The target, a thioesterase domain-containing protein from a Chloroflexota bacterium: MGAPFSFYKDIVKPEWIDYNGHMSEAYYVLTFGFATEAFLNHIGAGENYRVLTGRSIYTVEAHINYLREVKEGAKLNFVTHILNFDSRRIHLFHTMYTDSNDQAIATTELMELHVDEQPRVSNMPEEILRKVREVFENHRELEIPSNVGRRINIGR

The starting design, a 63-residue minibinder: MIEKISISKEEIEGFAEIAGKLKKKSKKGDKEAYHKAMDLMNALQEILPPESFREFLRVLRNL

Predicted complex (target, then binder):
Amino acid sequence: MGAPFSFYKDIVKPEWIDYNGHMSEAYYVLTFGFATEAFLNHIGAGENYRVLTGRSIYTVEAHINYLREVKEGAKLNFVTHILNFDSRRIHLFHTMYTDSNDQAIATTELMELHVDEQPRVSNMPEEILRKVREVFENHRELEIPSNVGRRINIGR
Amino acid sequence: MIEKISISKEEIEGFAEIAGKLKKKSKKGDKEAYHKAMDLMNALQEILPPESFREFLRVLRNL
Repeated sequence: MGAPFSFYKDIVKPEWIDYNGHMSEAYYVLTFGFATEAFLNHIGAGENYRVLTGRSIYTVEAHINYLREVKEGAKLNFVTHILNFDSRRIHLFHTMYTDSNDQAIATTELMELHVDEQPRVSNMPEEILRKVREVFENHRELEIPSNVGRRINIGR
Repeated sequence: MIEKISISKEEIEGFAEIAGKLKKKSKKGDKEAYHKAMDLMNALQEILPPESFREFLRVLRNL
């Protein structure tokens, strides 16, 4: 694990294609959701954690850049960076690639928040924090993606 | 698909009952019970067909 977290892969399905012959905007969001779910499962904070404890990690903010179109049958590969975290929050960045990881076809920057069963914002248990820390340390030395923190504007 | 293990409804309910007892102990602060419950759930998720695992979760959620 000396690299960014990369667990979720998929293939662009026929039902994901819009009338323009490309993957619809909505399915970029869906597949980023699957990448987030894969990460949450890895740190022990996914569905099983919710069922057992009533606690969850929620996505509370997302910024998405759509960079390239993809067609049915394209192989999708997702890379996840933890940009930062504290006891309650994880700042994530996913990059969607095709097969070769040559160029990003989309990115998303996410804020994840730990919530207890009431629900209220709460600290992650130490076991989950330890796993978050392990993933973060595995890619601490990697360059931060260049479009982190980008805001929508009409630039000059 | 062939690598997944098919189990009966009664077996699913039995696993959910075991996990439910561990869940109750975990809520009382038993950390060993928590880890055992998570280990059991993760193992079942790997070996069961998705539909069977979802049924297991549904039963466990209602305990």

The site centered on a helical stretch of the target, where polar E47 and N48 lay beside Y49, V51, L52 and T53. Binder helix 1 supplied K23, which hydrogen-bonded to the backbone of target V51. On binder helix 2, Y34, A37, M38 and M41 gathered around target L52, N42 and Q45 hydrogen-bonded to target N48, and H35 did so to target E127. On helix 3, L57, L60 and R61 covered target V51, and R61 formed a salt bridge with target E47.

All structures and binding outcomes here were computational estimates, and none was measured. Each variant was made from the current lead, initially the starting design, and compared with it. Mutations always refer to the binder.

## Variant 1: positions 37, 60 and 61

Here A37→V, L60→I and R61→K were examined, and predicted binding was diminished. A37 had rested against target L52 and L60 against target V51, while R61 had paired with target E47. Although chemically conservative, these mutations changed side-chain shape and reach. The variant could not be placed reliably on the target, and no single mutation could be blamed.

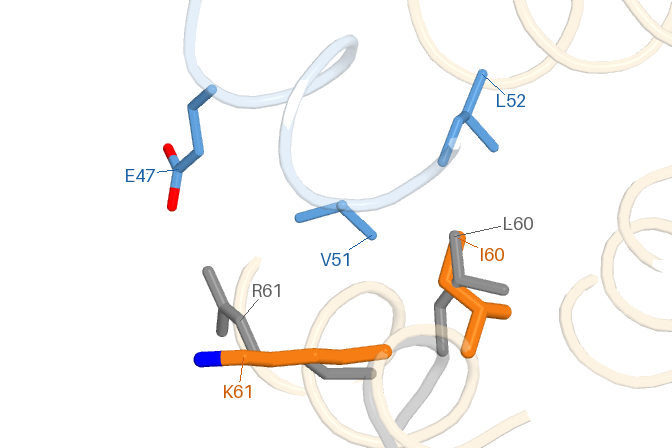
R61→K and L60→I near target E47, V51 and L52, with old side chains in gray, new ones in orange and target residues in blue. Dashes in these pictures mark polar contacts in a single prediction; the discussion ignores those that don't recur across predictions.

## Variant 2: positions 23 and 37

Following K23→L and A37→G, the binder was predicted to bind far more weakly. Both original residues had touched target L52, and K23 had also bonded to the backbone of target V51. Leucine's side chain cannot donate that hydrogen bond, while glycine removes a methyl group and tends to loosen a helix. Either might have mattered, but the modelled complex was too uncertain to tell.

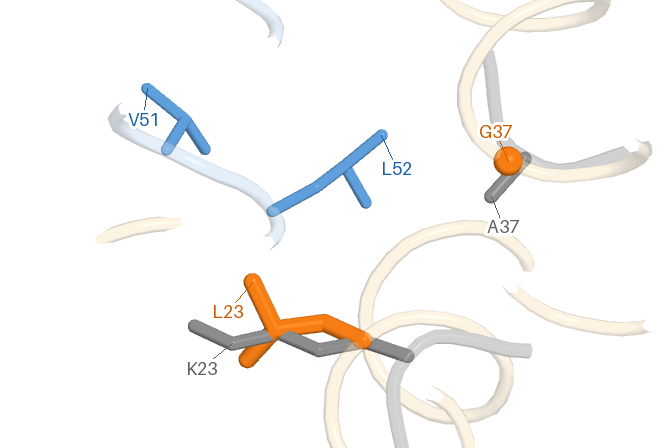
K23→L and A37→G beside target V51 and L52.

## Variant 3: position 23

K23→F left the binder's predicted hold on the target much looser than that of the current lead. No dependable binding geometry emerged. Phenylalanine is hydrophobic enough to suit target L52, but lacks an amino group for the backbone of target V51. Together with the leucine variant, this suggested that the position needed lysine's combination of a flexible stem and a polar tip.

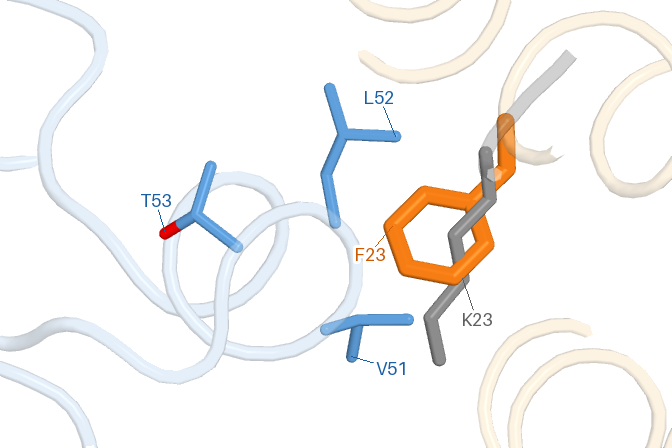
K23→F with target V51, L52 and T53.

## Variant 4: positions 38 and 42

Put simply, M38→Y and N42→Y made the binder stick less tightly in the prediction. On helix 2, M38 had lain against target N48, Y49 and L52, and its replacement lost the Y49 contact. Binder Y42 only grazed target N48, to which asparagine had hydrogen-bonded. The rigid rings probably fitted this surface less well, though their effects could not be separated here.

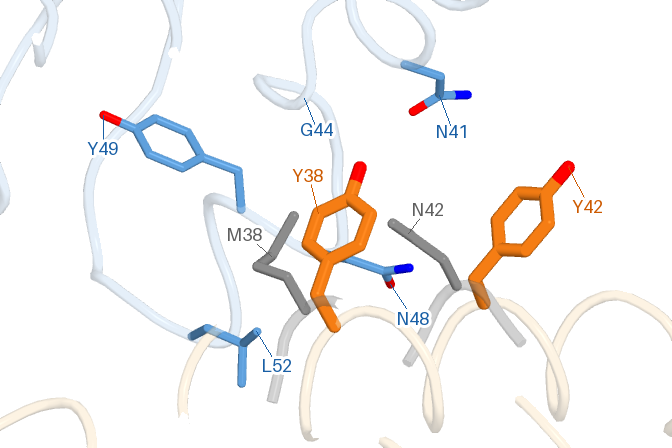
M38→Y and N42→Y among target N41, G44, N48, Y49 and L52.

## Variant 5: positions 34, 57 and 60

Our calculations indicated that Y34→R, L57→K and L60→F strongly disfavored complex formation. Y34 had covered target L52 and T53, and both leucines had met target V51. Bringing charged groups to these largely nonpolar contacts was a plausible cost, as was the bulk of phenylalanine, but the new contacts could not be established.

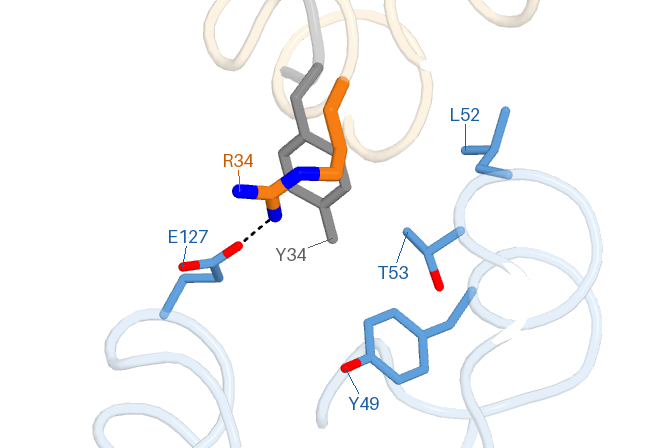
Y34→R near target Y49, L52, T53 and E127.

## Variant 6: the same positions

Here Y34→E, L57→V and L60→F were examined, and computed binding was greatly diminished. Again there was no trustworthy arrangement to inspect. Position 34 had now carried either charge with a similar result, hinting that loss of the ring over target L52 mattered more than the sign. Both variants also contained L60→F and lacked L57, however, so the inference was tentative.

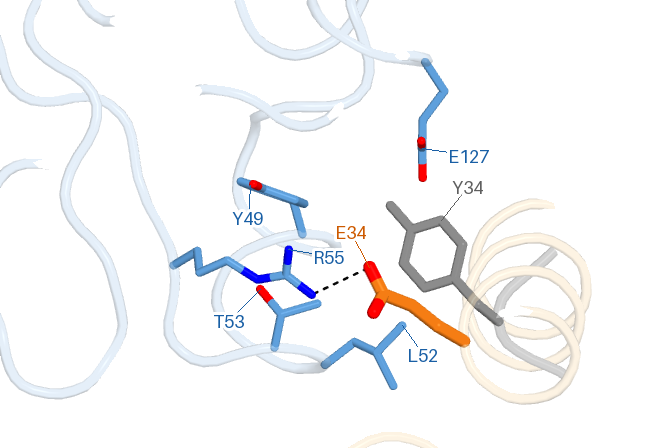
Y34→E near target Y49, L52, T53, R55 and E127.

## Variant 7: position 60

Following L60→P, the binder was predicted to bind about as strongly as before, and the mutation was not kept. Leucine had touched target V51, whereas proline made no lasting contact. Binder L57 and R61 also lost their interactions with target E47. Proline usually disrupts a helix, but so near the chain's end it may have cost little. Apparently neither the L60 contact nor the R61 salt bridge was essential.

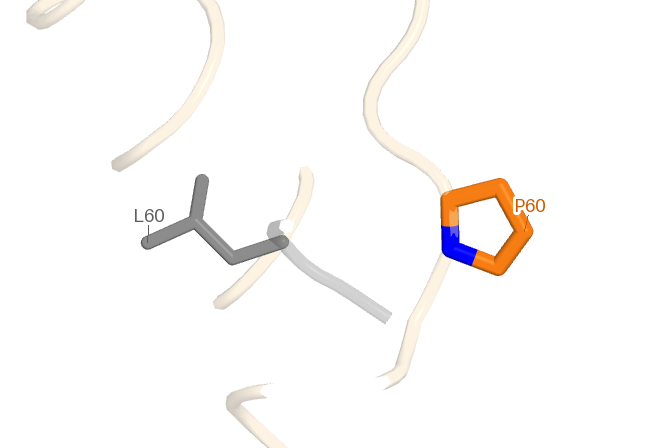
L60→P, with the old binder overlaid on the new pose and no target residue near enough to draw.

## Variant 8: positions 35, 37 and 57

H35→S, A37→L and L57→Q left the modelled hold on the target far looser. H35 had hydrogen-bonded to target E127, A37 had sat against target L52, and L57 against target E47 and V51. Serine might have been too short, leucine too large or glutamine too polar. With the binder's placement unresolved, these remained possibilities.

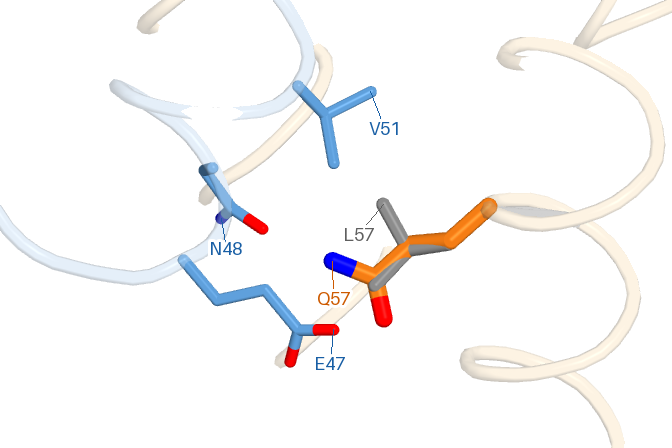
L57→Q near target E47, N48 and V51, with the variant overlaid on the earlier design's pose.

## Variant 9: positions 42, 53 and 57

Put simply, with N42→R, F53→M and L57→F the binder was expected to stick about as before, so the current lead stayed. Phenylalanine preserved the contacts of L57 with target E47 and V51, consistent with room for a larger hydrophobic group. R42 merely brushed target N48 instead of hydrogen-bonding, and M53 lost the faint contact F53 had made there. The salt bridge from binder R61 disappeared again, with no evident net cost.

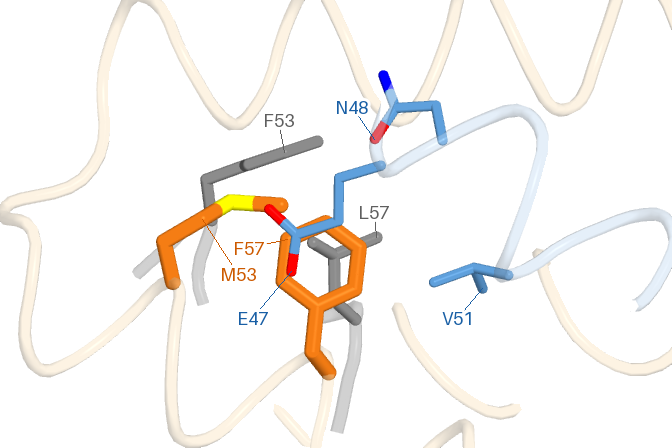
L57→F and F53→M beside target E47, N48 and V51.

## Variant 10: position 34

Our calculations indicated that Y34→S strongly disfavored complex formation. Serine retains a hydroxyl but lacks the broad ring that had covered target L52 and T53. Although the variant had no reliable docked structure, it isolated position 34 and supported the inference that aromatic packing there helped anchor helix 2.

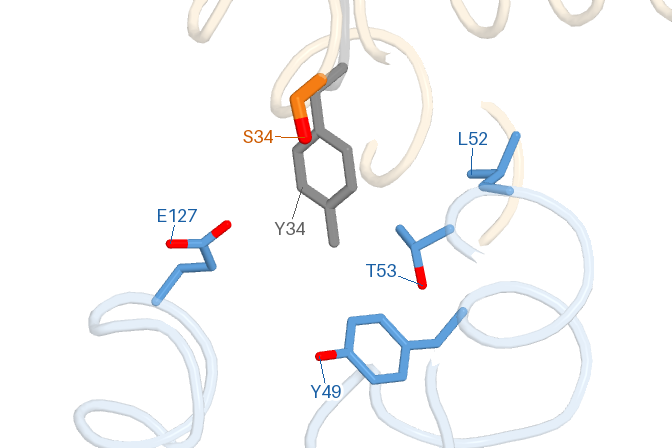
Y34→S with target Y49, L52, T53 and E127.

## Variant 11: positions 37 and 57

Here A37→P and L57→E were examined, and predicted binding was sharply diminished. A37 had faced target L52 from within helix 2, where proline could distort the main binding surface. Glutamate replaced a leucine that had touched target E47 and V51, risking repulsion from the former and poor packing on the latter. The modelled placement was too doubtful to confirm either explanation.

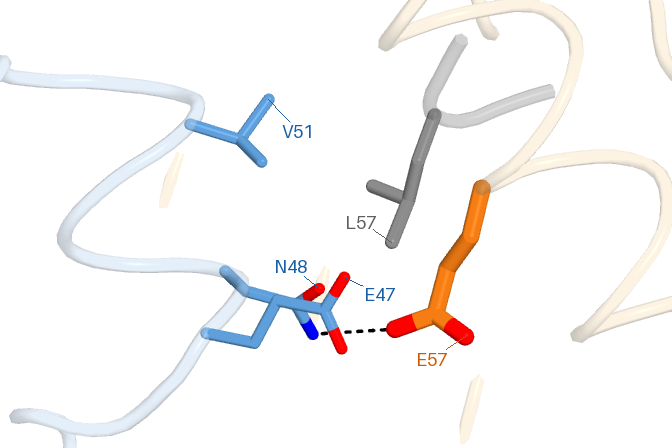
L57→E near target E47, N48 and V51.

## Variant 12: positions 23, 34 and 38

Following K23→E, Y34→N and M38→F, the binder was predicted to bind more weakly. All the original residues had bordered target L52. The new contacts were uncertain, but removal of the lysine donor and the tyrosine ring echoed earlier losses, while the share due to M38→F was unknown. The starting design remained the current lead.

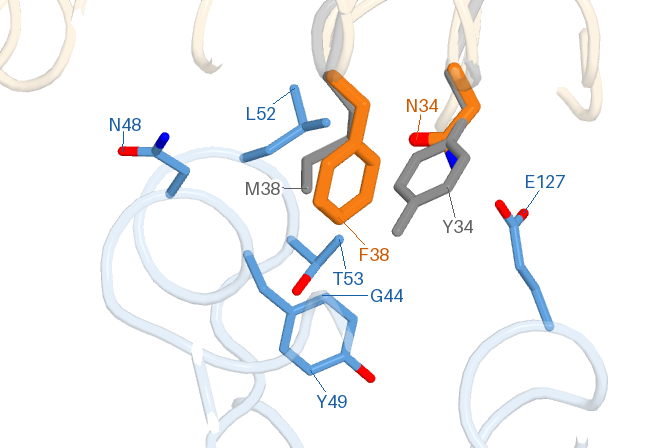
M38→F and Y34→N near target N48, Y49, L52 and T53, with the variant overlaid on the earlier design's pose.

## Variant 13: position 26

S26→V left the predicted hold on the target far tighter, and this variant became the current lead. On helix 1, serine had made no persistent contact, whereas valine reached target L52. Binder Y34 also gained contacts with target Y49 and E127. A compact hydrophobic group probably helped enclose the target's leucine, shielding it from water and settling the nearby tyrosine against the surface.

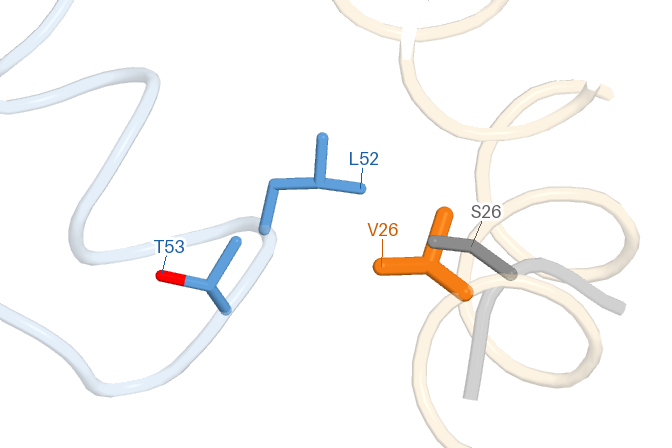
S26→V beside target L52 and T53.

## Variant 14: positions 8 and 53

Put simply, S8→T and F53→H made the binder stick more tightly in the calculation, and both were carried forward. On helix 3, F53 had leaned against target N48 in the preceding lead; histidine, with its polar ring nitrogens, hydrogen-bonded to it. The backbone of binder M41 also gained a hydrogen bond to target N48, while binder R54 lost a salt bridge to target E47. Loop position 8 had no steady contact before or after, making H53 the likelier contributor, though it was not tested alone.

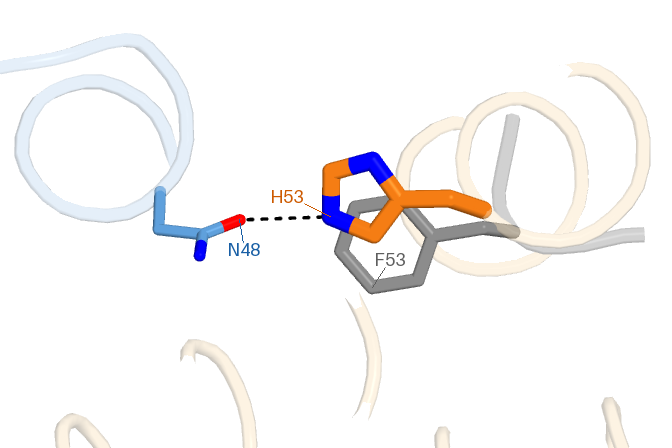
F53→H beside target N48.

## Variant 15: position 21

Our calculations indicated that K21→E was roughly neutral toward complex formation, and it was not retained. Neither lysine nor glutamate engaged the target consistently from this helix 1 position, which probably explained why even a charge reversal mattered so little.

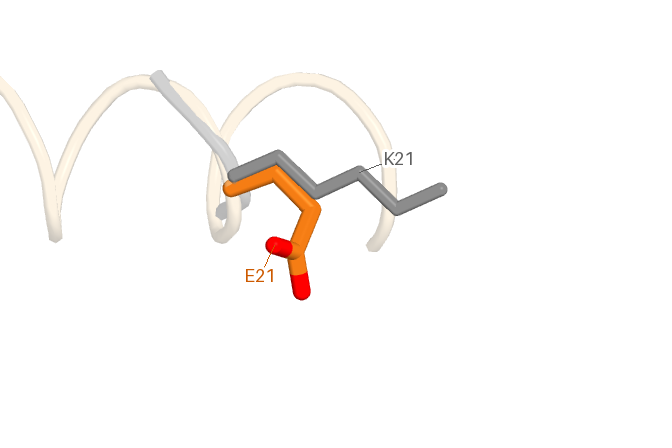
K21→E, with no target residue close enough to show.

## Variant 16: position 38

Here M38→Y was examined alone, and predicted binding was greatly diminished, leaving the current lead in place. Tyrosine kept methionine's contacts with target G44, N48, Y49 and L52 and added a hydrogen bond to the G44 backbone. Elsewhere, however, binder K23 lost contact with target L52, binder Y34 with target E127, and the binder's M41 backbone lost its bond to target N48. As in variant 4, the ring probably fitted worse than flexible methionine, here gaining a local bond at its neighbors' expense.

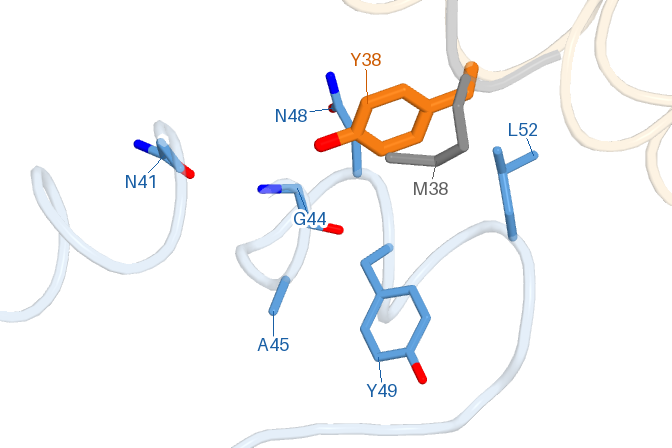
M38→Y among target N41, G44, A45, N48, Y49 and L52.

## Variant 17: positions 49, 54 and 60

Following P49→I, R54→Q and L60→I, the binder was predicted to bind more strongly, and it became the current lead. On helix 3, R54 had no longer held a steady contact, whereas glutamine's amide hydrogen-bonded to target E47. I60 maintained the packing against target V51, and binder loop position 49 still made no regular contact. The new bond was a plausible contributor, but no mutation was isolated. L60→I had also appeared in variant 1, a reminder that a group's outcome need not describe each member.

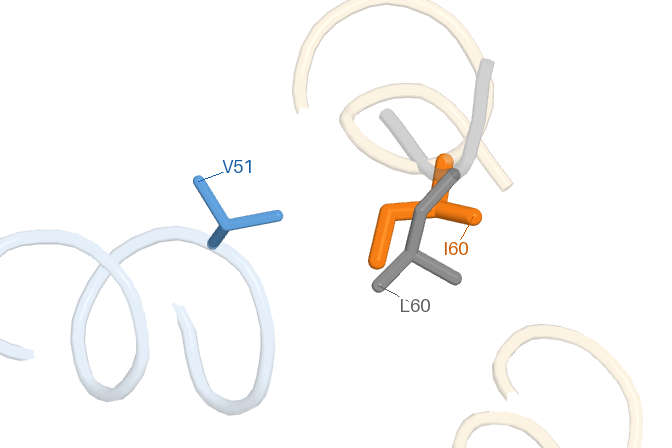
L60→I beside target V51.

## What the predictions favored

The best design overall was variant 17, which carried S8→T, S26→V, P49→I, F53→H, R54→Q and L60→I. Its interface was modelled with confidence, and its predicted binding far exceeded that of the start.

Its sequence: MIEKISITKEEIEGFAEIAGKLKKKVKKGDKEAYHKAMDLMNALQEILIPESHQEFLRVIRNL

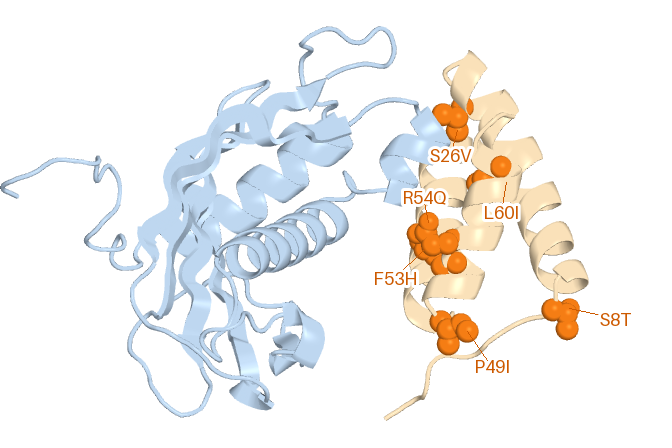
The final complex, with the target pale blue, the binder pale orange and side chains that differ from the start as orange spheres.

The predictions favored a close-fitting, largely hydrophobic enclosure around target L52, built from binder K23, V26, Y34, A37, M38 and M41. Single mutations gave the firmest support to lysine at 23, which also bonded to the target V51 backbone, a compact hydrophobe at 26, an aromatic ring at 34 and flexible methionine at 38. Small alanine at 37 appeared suitable, although it was only changed alongside other positions.

Beside that enclosure, the favored design offered hydrogen-bonding partners: N42, Q45 and H53 for target N48, and Q54 for target E47. Leucine or phenylalanine at binder position 57 covered target V51, while the position 60 contact and the R61 salt bridge seemed dispensable. The predictions argued against replacing K23 with a hydrophobe, removing the ring at 34 or introducing one at 38. Less directly, they also discouraged resizing A37, placing proline there, or putting a polar or charged side chain at 57.